Q: A tyrosine on a helix, with a lysine and a glutamate nearby, marks this site on a bacterial acylphosphatase. The binder is a nanobody, numbered sequentially rather than by an antibody scheme.

Target: MSRVKLRIRGRVQGVGFRHFARLEAEKYGLVGHTKNRIDGSVEIEVQGDKTSIQSFIGAMHIGPGYAEVGSVEITEIEENPYEKTFRVIF

Starting design: DVQLQESGGGLVQAGGSLRLSCAASGSISSMLGVGWWRQAPGKEREFVARILALGDKDLADSVKGRFTISIDSAENTLALQMNRLKPEDTAVYYCFAVLDRIYWGQGTQVTVSS

Predicted starting complex, target first:
């Protein structure tokens, strides 16, 4: 199990990105959350199996329909053993 | 850098089939994701199909049941089998691969005549 934080920059807000991230995370059984940042980026914390996280990272680079992903910054962070869902934060 | 080269495009009548191939300079099996996008004249790019690192495949609703995406590990190529083609499938098809970022091929033209 590992946990990573992603900072996604580009044309990524207002394009359904957080909903897309939730659907992808749920597909792989990943937990965490996603939120929009004031600077226009999307922040994601995602936790689970390392291989599932790699597929999730792949999906984030691709993005939903009209998103244009410019960069994905990834940082390893401490696990939260009590988290049971993936949530969108408004 | 990952270099990608598409092939297999061309002119085909509606109802016909084409098989696109994409050769990559790096090992396709090590990519976080690979797939195809397309762009018709005057339209935005449209997702067609992908394969992620775990082998999870996803295809756009407009091509489900007609298109199949696959990897040939021995040849290090990505393929898109396109069956029952429609004039609406006319577009330039781009291969993509994800490693440290997303990389794009040059595109191959597919034209479906009625």
């Amino acid at each position: 199990m590992s946990r990573v934080k992603l900072r996604i920059r580009g044309r990524v807000q207002g394009v359904g990105f957080r909903h897309f991230a939730r659907l992808e995370a749920e597909k792989y059984g990943l937990v965490g959350h996603t939120k929009n940042r004031i600077d226009g980026s999307v922040e994601i914390e995602v936790q689970g199996d390392k291989t599932s996280i790699q597929s999730f990272i792949g999906a984030m680079h691709i993005g939903p329909g009209y998103a244009e992903v410019g960069s994905v910054e990834i940082t390893e962070i401490e696990e939260n053993p009590y988290e049971k869902t993936f949530r969108v934060i408004f | 850098d990952v270099q990608l080269q598409e092939s297999g495009g061309g002119l085909v009548q509606a109802g016909g089939s084409l098989r696109l191939s994409c050769a990559a300079s790096g090992s396709i099996s090590s990519m976080l994701g690979v797939g195809w996008w397309r762009q018709a004249p005057g339209k935005e790019r449209e997702f067609v199909a992908r394969i992620l690192a775990l082998g999870d495949k996803d295809l756009a609703d407009s091509v489900k049941g007609r298109f199949t995406i696959s990897i040939d590990s021995a040849e290090n190529t990505l393929a898109l089998q396109m069956n029952r083609l429609k004039p609406e499938d006319t577009a330039v098809y781009y291969c993509f691969a994800v490693l440290d970022r997303i990389y794009w091929g040059q595109g191959t033209q597919v034209t479906v005549s009625s």

What kind of evidence is there?

A: Every structure and every judgement of binding is computed rather than measured. Throughout, the residues being replaced are the binder's, and those they contact are the target's. The baseline is the best design so far.

Q: Ala53, in CDR2, only grazes the target's Ser55. How does Ala53Glu affect complex formation?

A: Complex formation is predicted to be strongly disfavoured. No reliable pose emerges, perhaps because a long, charged side chain is hard to accommodate against the target's helix.

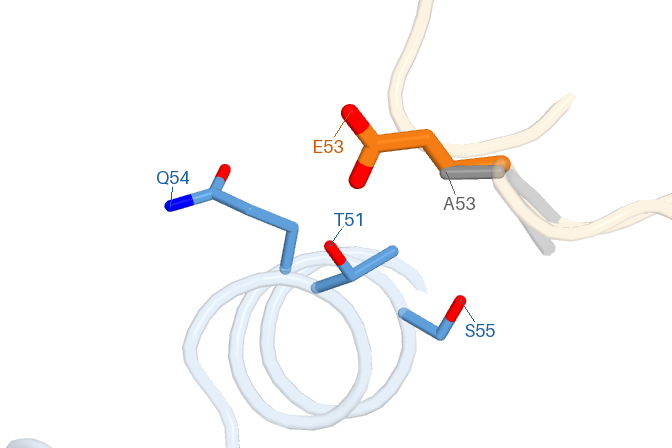
Ala53Glu laid onto the earlier pose near Thr51, Gln54 and Ser55, with the old side chain gray, the new one orange and target residues blue. These views use one predicted model apiece and draw its polar contacts as dashes; the text counts only contacts that most of the models share.

Q: Asp56, in CDR2, forms a salt bridge with Lys27, and both hydrogen-bonds to and rests against Tyr28. What verdict would you give Asp56Tyr?

A: Neutral; predicted binding is about flat, and the baseline stays. The ring lies against Tyr28 and Ser55, and that packing probably offsets the lost salt bridge and hydrogen bond.

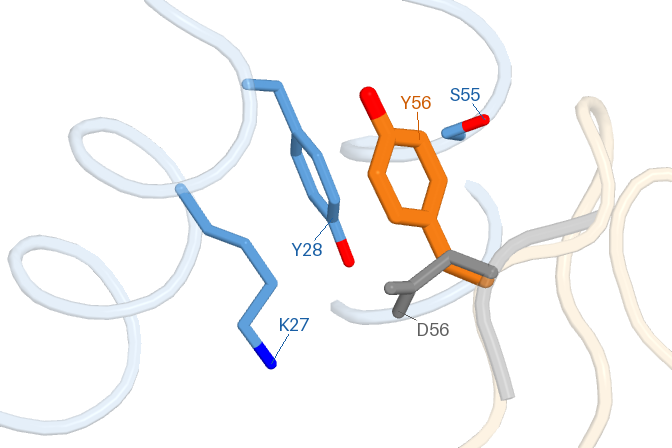
Asp56Tyr beside the target's Lys27, Tyr28 and Ser55.

Q: Leu52, in CDR2, nestles among Tyr28, Ser55, Gly58 and Ala59. What is the net effect of Leu52Phe?

A: A large net loss in predicted binding, with no dependable pose. The small Gly58 and Ala59 let the binder come close, and a rigid ring may not fit the space left.

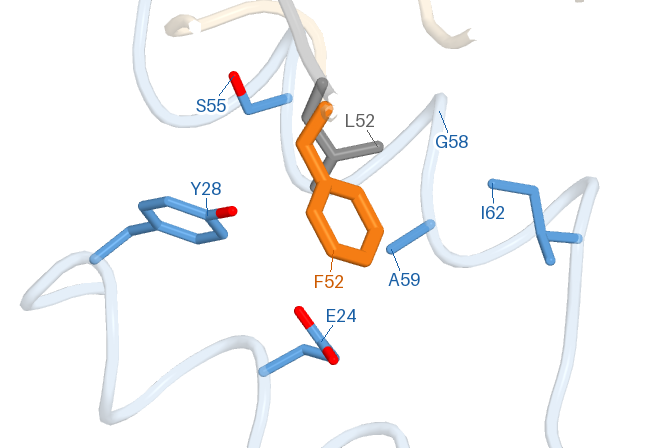
Leu52Phe laid onto the earlier pose among Tyr28, Gly58, Ala59 and Ile62.

Q: Arg50, also in CDR2, pairs with Glu24 and leans on Ile62, though it sits near the like-charged Lys27. Could Arg50Asn, with Leu52Thr in that snug spot, give a tighter hold?

A: No, a far looser hold is predicted, and the pose is uncertain. These shorter, polar residues would presumably give up both the salt bridge and hydrophobic packing, but their effects cannot be separated.

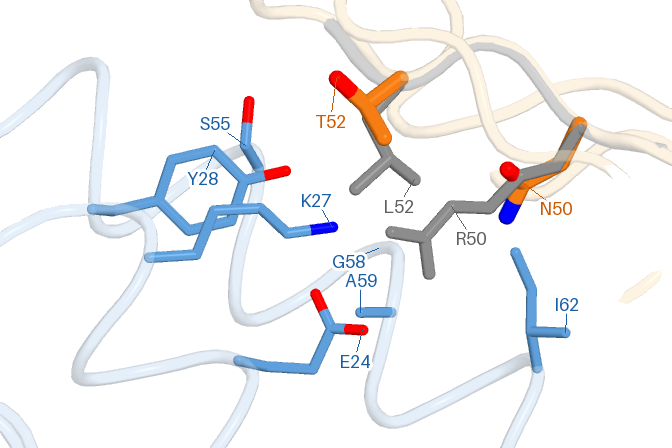
Arg50Asn and Leu52Thr laid onto the earlier pose near Glu24, Lys27, Tyr28 and Ile62.

Q: Leu54, in CDR2, touches Thr51, Ser52 and Ser55, and its backbone hydrogen-bonds to Ser55. Predict the outcome of Leu54Gly together with Ala53Val, at the position grazing Ser55.

A: Complex formation is predicted to be favoured, and this becomes the baseline. Val53 packs against Gln54 and Ser55, while Gly54 gives up the side-chain contacts but keeps the backbone hydrogen bond. Valine may fill a gap and glycine may relax the loop, though this design alone credits neither.

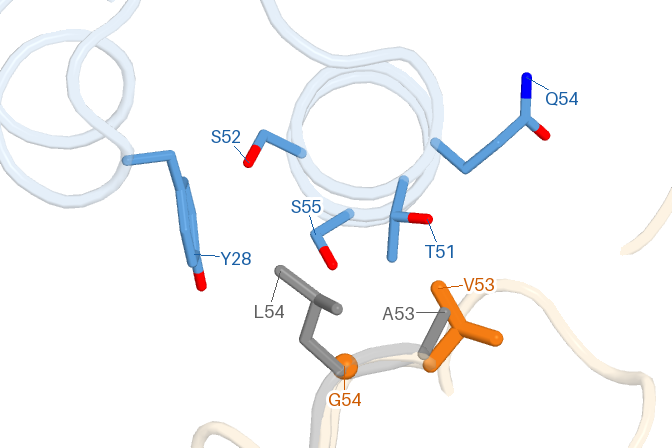
Ala53Val and Leu54Gly beside the target's Thr51, Ser52, Gln54 and Ser55.

Q: Leu32, in CDR1, rests on Gln54 and Ile57. What is the verdict on Leu32Gln?

A: Very unfavourable; predicted binding drops sharply, and no pose can be trusted. Glutamine is similar in size, so its polar amide is probably a poor partner for the hydrophobic Ile57.

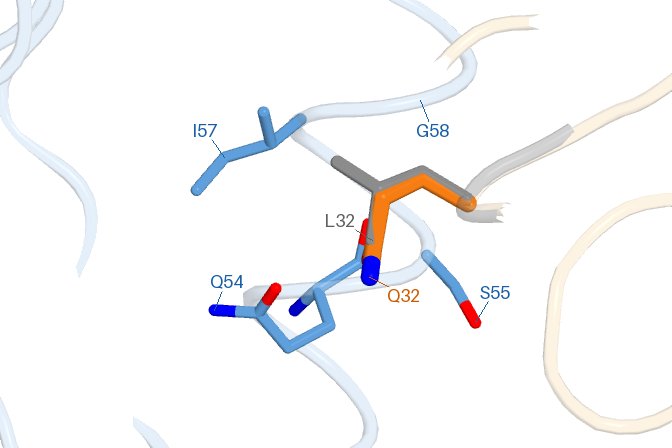
Leu32Gln laid onto the earlier pose near Gln54, Ile57 and Gly58.

Q: Arg50 still has its salt bridge to Glu24. What is the net effect of Arg50Tyr?

A: A large predicted loss, without a convincing pose. Like asparagine, tyrosine has no positive charge to offer Glu24, which suggests that the pairing outweighs any repulsion from Lys27.

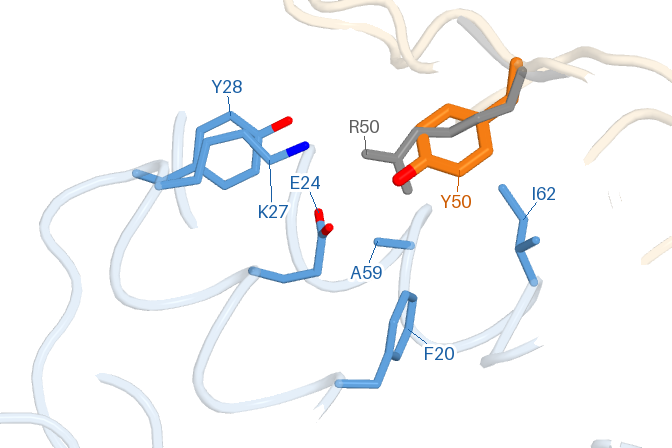
Arg50Tyr near the target's Phe20, Glu24, Lys27 and Ile62.

Q: In CDR3, Val98 sits against His61, and Asp100 just brushes it. Could Val98Leu with Asp100His tighten the hold?

A: No, the predicted hold is much looser, and the binder has no well-defined placement. Extra bulk may crowd His61, but either replacement could be responsible.

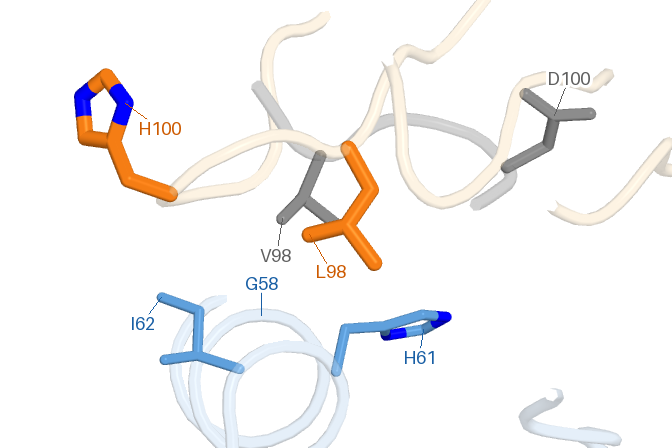
Val98Leu and Asp100His near the target's Gly58, His61 and Ile62.

Q: Leu32 lies on Gln54 and Ile57, and Asp56 engages Lys27 and Tyr28. What do Leu32Trp and Asp56Leu do to complex formation?

A: It is predicted to be heavily disfavoured, with no credible pose. Tryptophan may be too large, and leucine offers neither aspartate's polar bonds nor tyrosine's ring. Their shares are unknown.

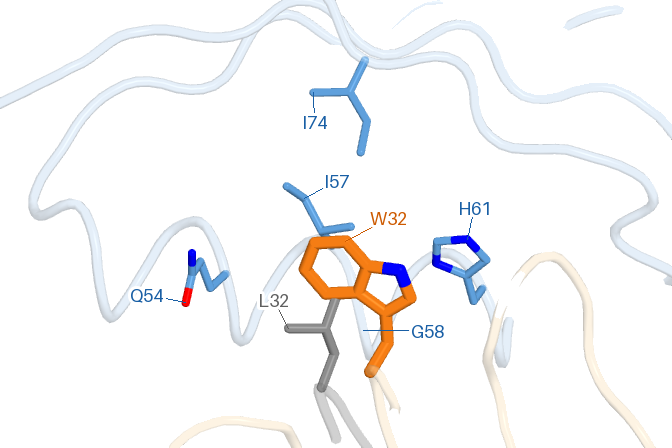
Leu32Trp near the target's Gln54, Ile57, Gly58 and His61.

Q: At those same positions, what verdict would you give Leu32Phe with Asp56Phe?

A: Strongly unfavourable; predicted binding falls a long way. Phe32 still meets Gln54 and Ile57, while Phe56 lies on Tyr28 and Ser55 without the polar bonds. The backbone hydrogen bond to Ser55 passes from the binder's Gly54 to Val53, hinting that the loop shifts.

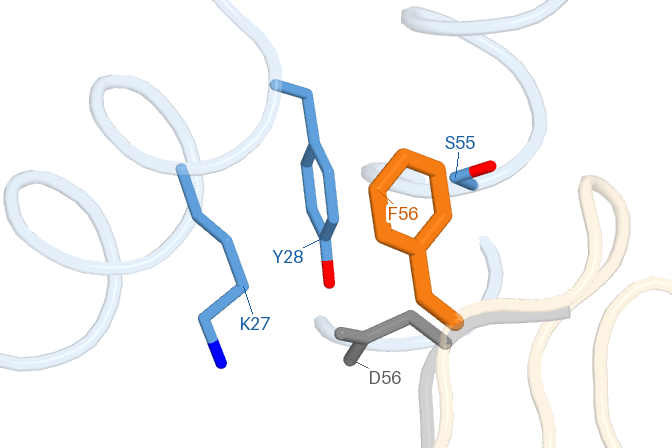
Asp56Phe beside the target's Lys27, Tyr28 and Ser55.

Q: What is the net effect of Leu32Phe alone, against Gln54 and Ile57?

A: A net loss in predicted binding, though smaller than the pair's. The ring touches the same residues as leucine, so the contacts do not explain it. The comparison suggests that Phe56 adds a cost, at least alongside Phe32, even though tyrosine was tolerated on the earlier baseline.

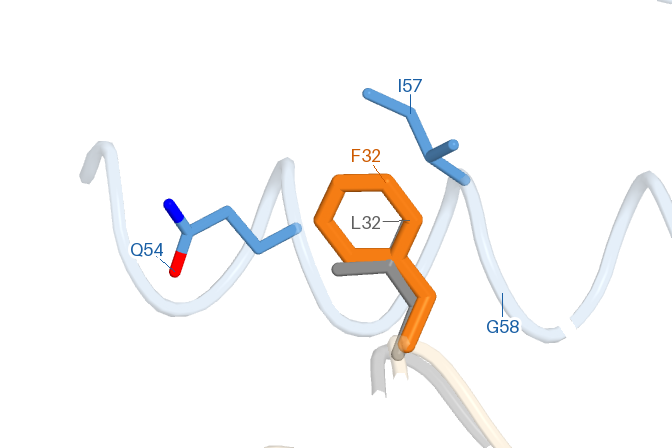
Leu32Phe beside the target's Gln54, Ile57 and Gly58.

Q: Val53 packs against Gln54 and Ser55, whereas the binder's Lys57, in CDR2, has no lasting contact. Could Val53Ala with Lys57Ile give a tighter hold?

A: No, a looser one is predicted. Ala53 again only skims Ser55, and the new isoleucine finds no steady partner. Lost valine packing is the likelier cause, although an indirect effect from position 57 remains possible.

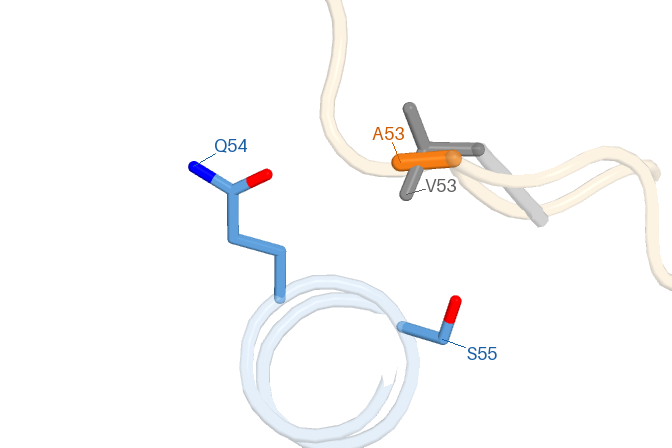
Val53Ala beside the target's Gln54 and Ser55.

Q: Asp100 and Arg101, in CDR3, each make only glancing contact with His61. Predict the outcome of Asp100Tyr with Arg101Leu.

A: Complex formation is predicted to be disfavoured. Tyr100 gains a backbone hydrogen bond to His61, and Leu101 remains marginal, so the contacts do not account for the decline.

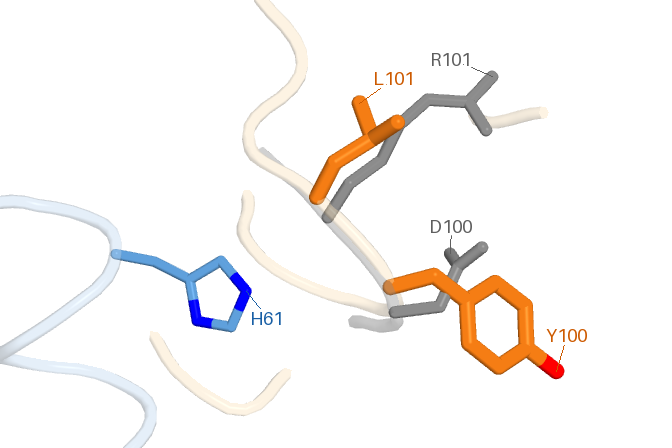
Asp100Tyr and Arg101Leu near the target's His61.

Q: Leu32 covers Gln54 and Ile57, and Leu52 sits among Tyr28, Ser55, Gly58 and Ala59. What is the verdict on Leu32Ala with Leu52Ser?

A: Very unfavourable; predicted binding goes far down, and no reliable pose remains. Shrinking both probably strips away much of the hydrophobic contact with the helix, though neither can be blamed individually.

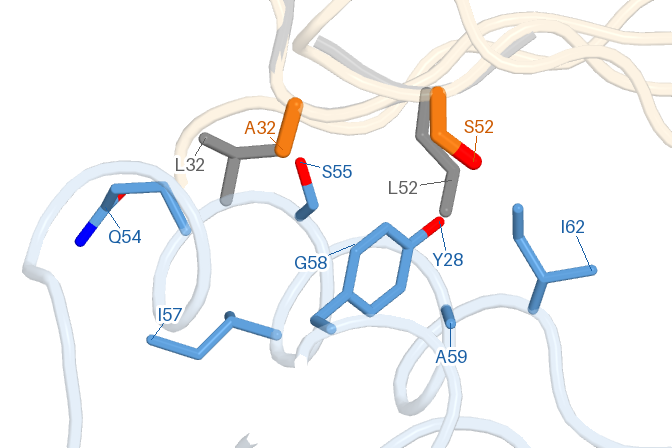
Leu32Ala and Leu52Ser laid onto the earlier pose near Tyr28, Ile57, Gly58 and Ala59.

Q: Ile102, in CDR3, lightly touches His61 and Ile62. What is the net effect of Ile102Met?

A: Essentially none is predicted, so isoleucine stays. Met102 settles against Ile62, but swapping one hydrophobic side chain for another here seems to add little.

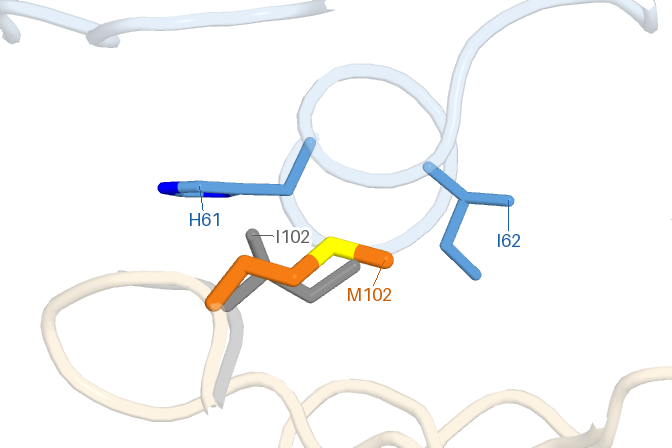
Ile102Met beside the target's His61 and Ile62.

Q: Arg101 only just reaches His61. Could Arg101Asp tighten the hold?

A: No, the predicted hold is far looser. Asp101 merely skims His61 and Gly70, which explains little. Both replacements of this arginine remove a positive charge, so overall electrostatics or loop shape may be involved.

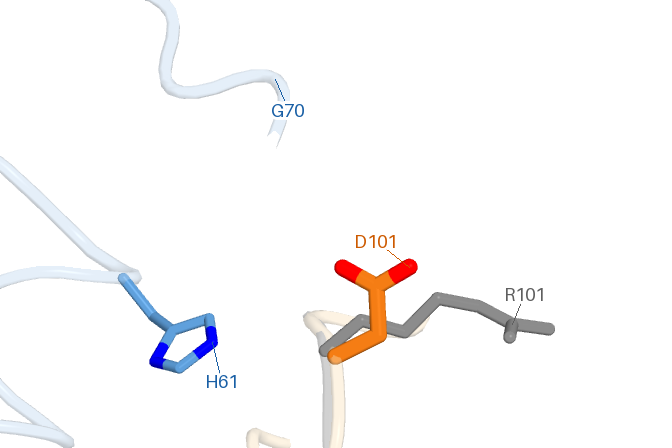
Arg101Asp near the target's His61 and Gly70.

Q: Leu52 contacts Tyr28, Ser55, Gly58 and Ala59. How does Leu52Met affect complex formation?

A: It is predicted to be favoured, and this becomes the baseline. Met52 leaves Tyr28, keeps the other partners and reaches Ile62. The binder's Arg50 loses its contact with Ile62, while Ile102 now packs there and Leu32 gains Gly58. A flexible, unbranched chain probably follows this surface better than branched leucine or rigid phenylalanine.

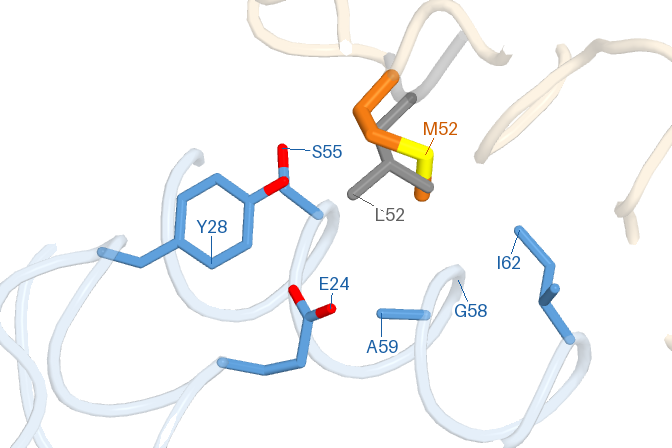
Leu52Met among the target's Tyr28, Ser55, Gly58, Ala59 and Ile62.

Q: Val53 rests on Gln54 and Ser55. What verdict would you give Val53Ser?

A: Unfavourable; predicted binding goes down. Ser53 hydrogen-bonds to Ser55 but loses the packing. Taken with alanine and glutamate, this suggests that compact nonpolar bulk is worth more here than a polar bond.

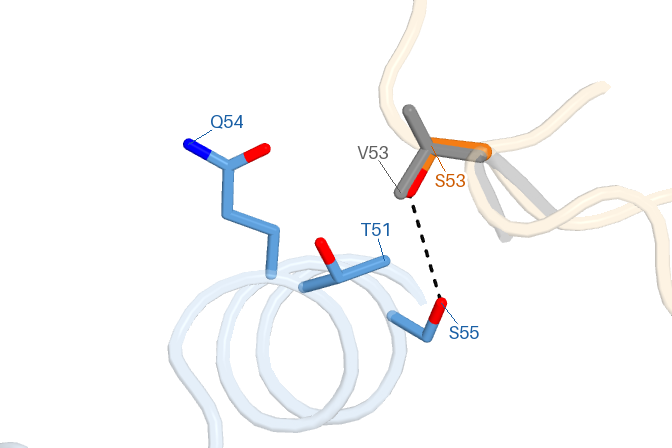
Val53Ser near the target's Thr51, Gln54 and Ser55.

Q: Which design is best overall?

A: The one carrying Leu52Met, Ala53Val and Leu54Gly. It is predicted to bind far better than the start, with a confidently modelled interface.

Final design: DVQLQESGGGLVQAGGSLRLSCAASGSISSMLGVGWWRQAPGKEREFVARIMVGGDKDLADSVKGRFTISIDSAENTLALQMNRLKPEDTAVYYCFAVLDRIYWGQGTQVTVSS

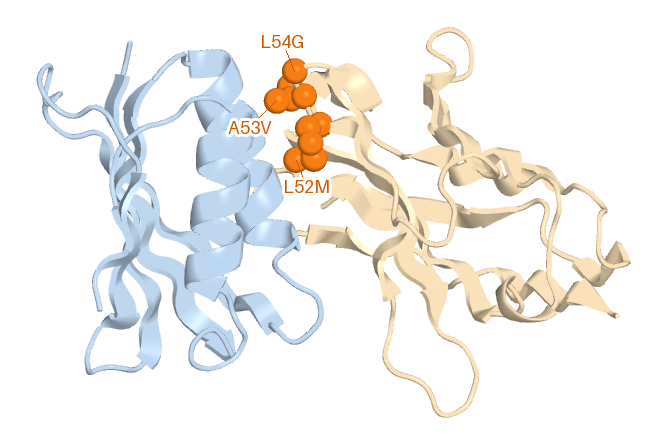
The final complex, with the target pale blue, the binder pale orange and the side chains that differ from the start as orange spheres.

Q: What does this target want from a binder?

A: The predictions favour closely fitted hydrophobic side chains along the target helix from Gln54 to Ile62: leucine at binder position 32, methionine at 52 and valine at 53, with Gly54 supplying a backbone hydrogen bond to Ser55. Phe96, Val98 and Ile102 of CDR3 gather around the target's Ile62, and methionine serves about as well at 102.

On the neighbouring helix, they favour complementary charge, above all the binder's Arg50 against Glu24. The binder's Asp56 and Asp58 pair with Lys27, though tyrosine is tolerated at 56. In the framework, Trp37 meets the target's Ile62 and Gly65, Glu44 meets Tyr66, and Arg45 bonds to the backbone of Ala67. These framework positions, like Asp58 and Phe96, are untested by replacement.

The predictions argue against aromatic rings at 32 and 52, polar side chains at 32 and 53, shrinking 32 and 52 together, and giving up Arg50. They also favour keeping Arg101, despite its slight contact with the target.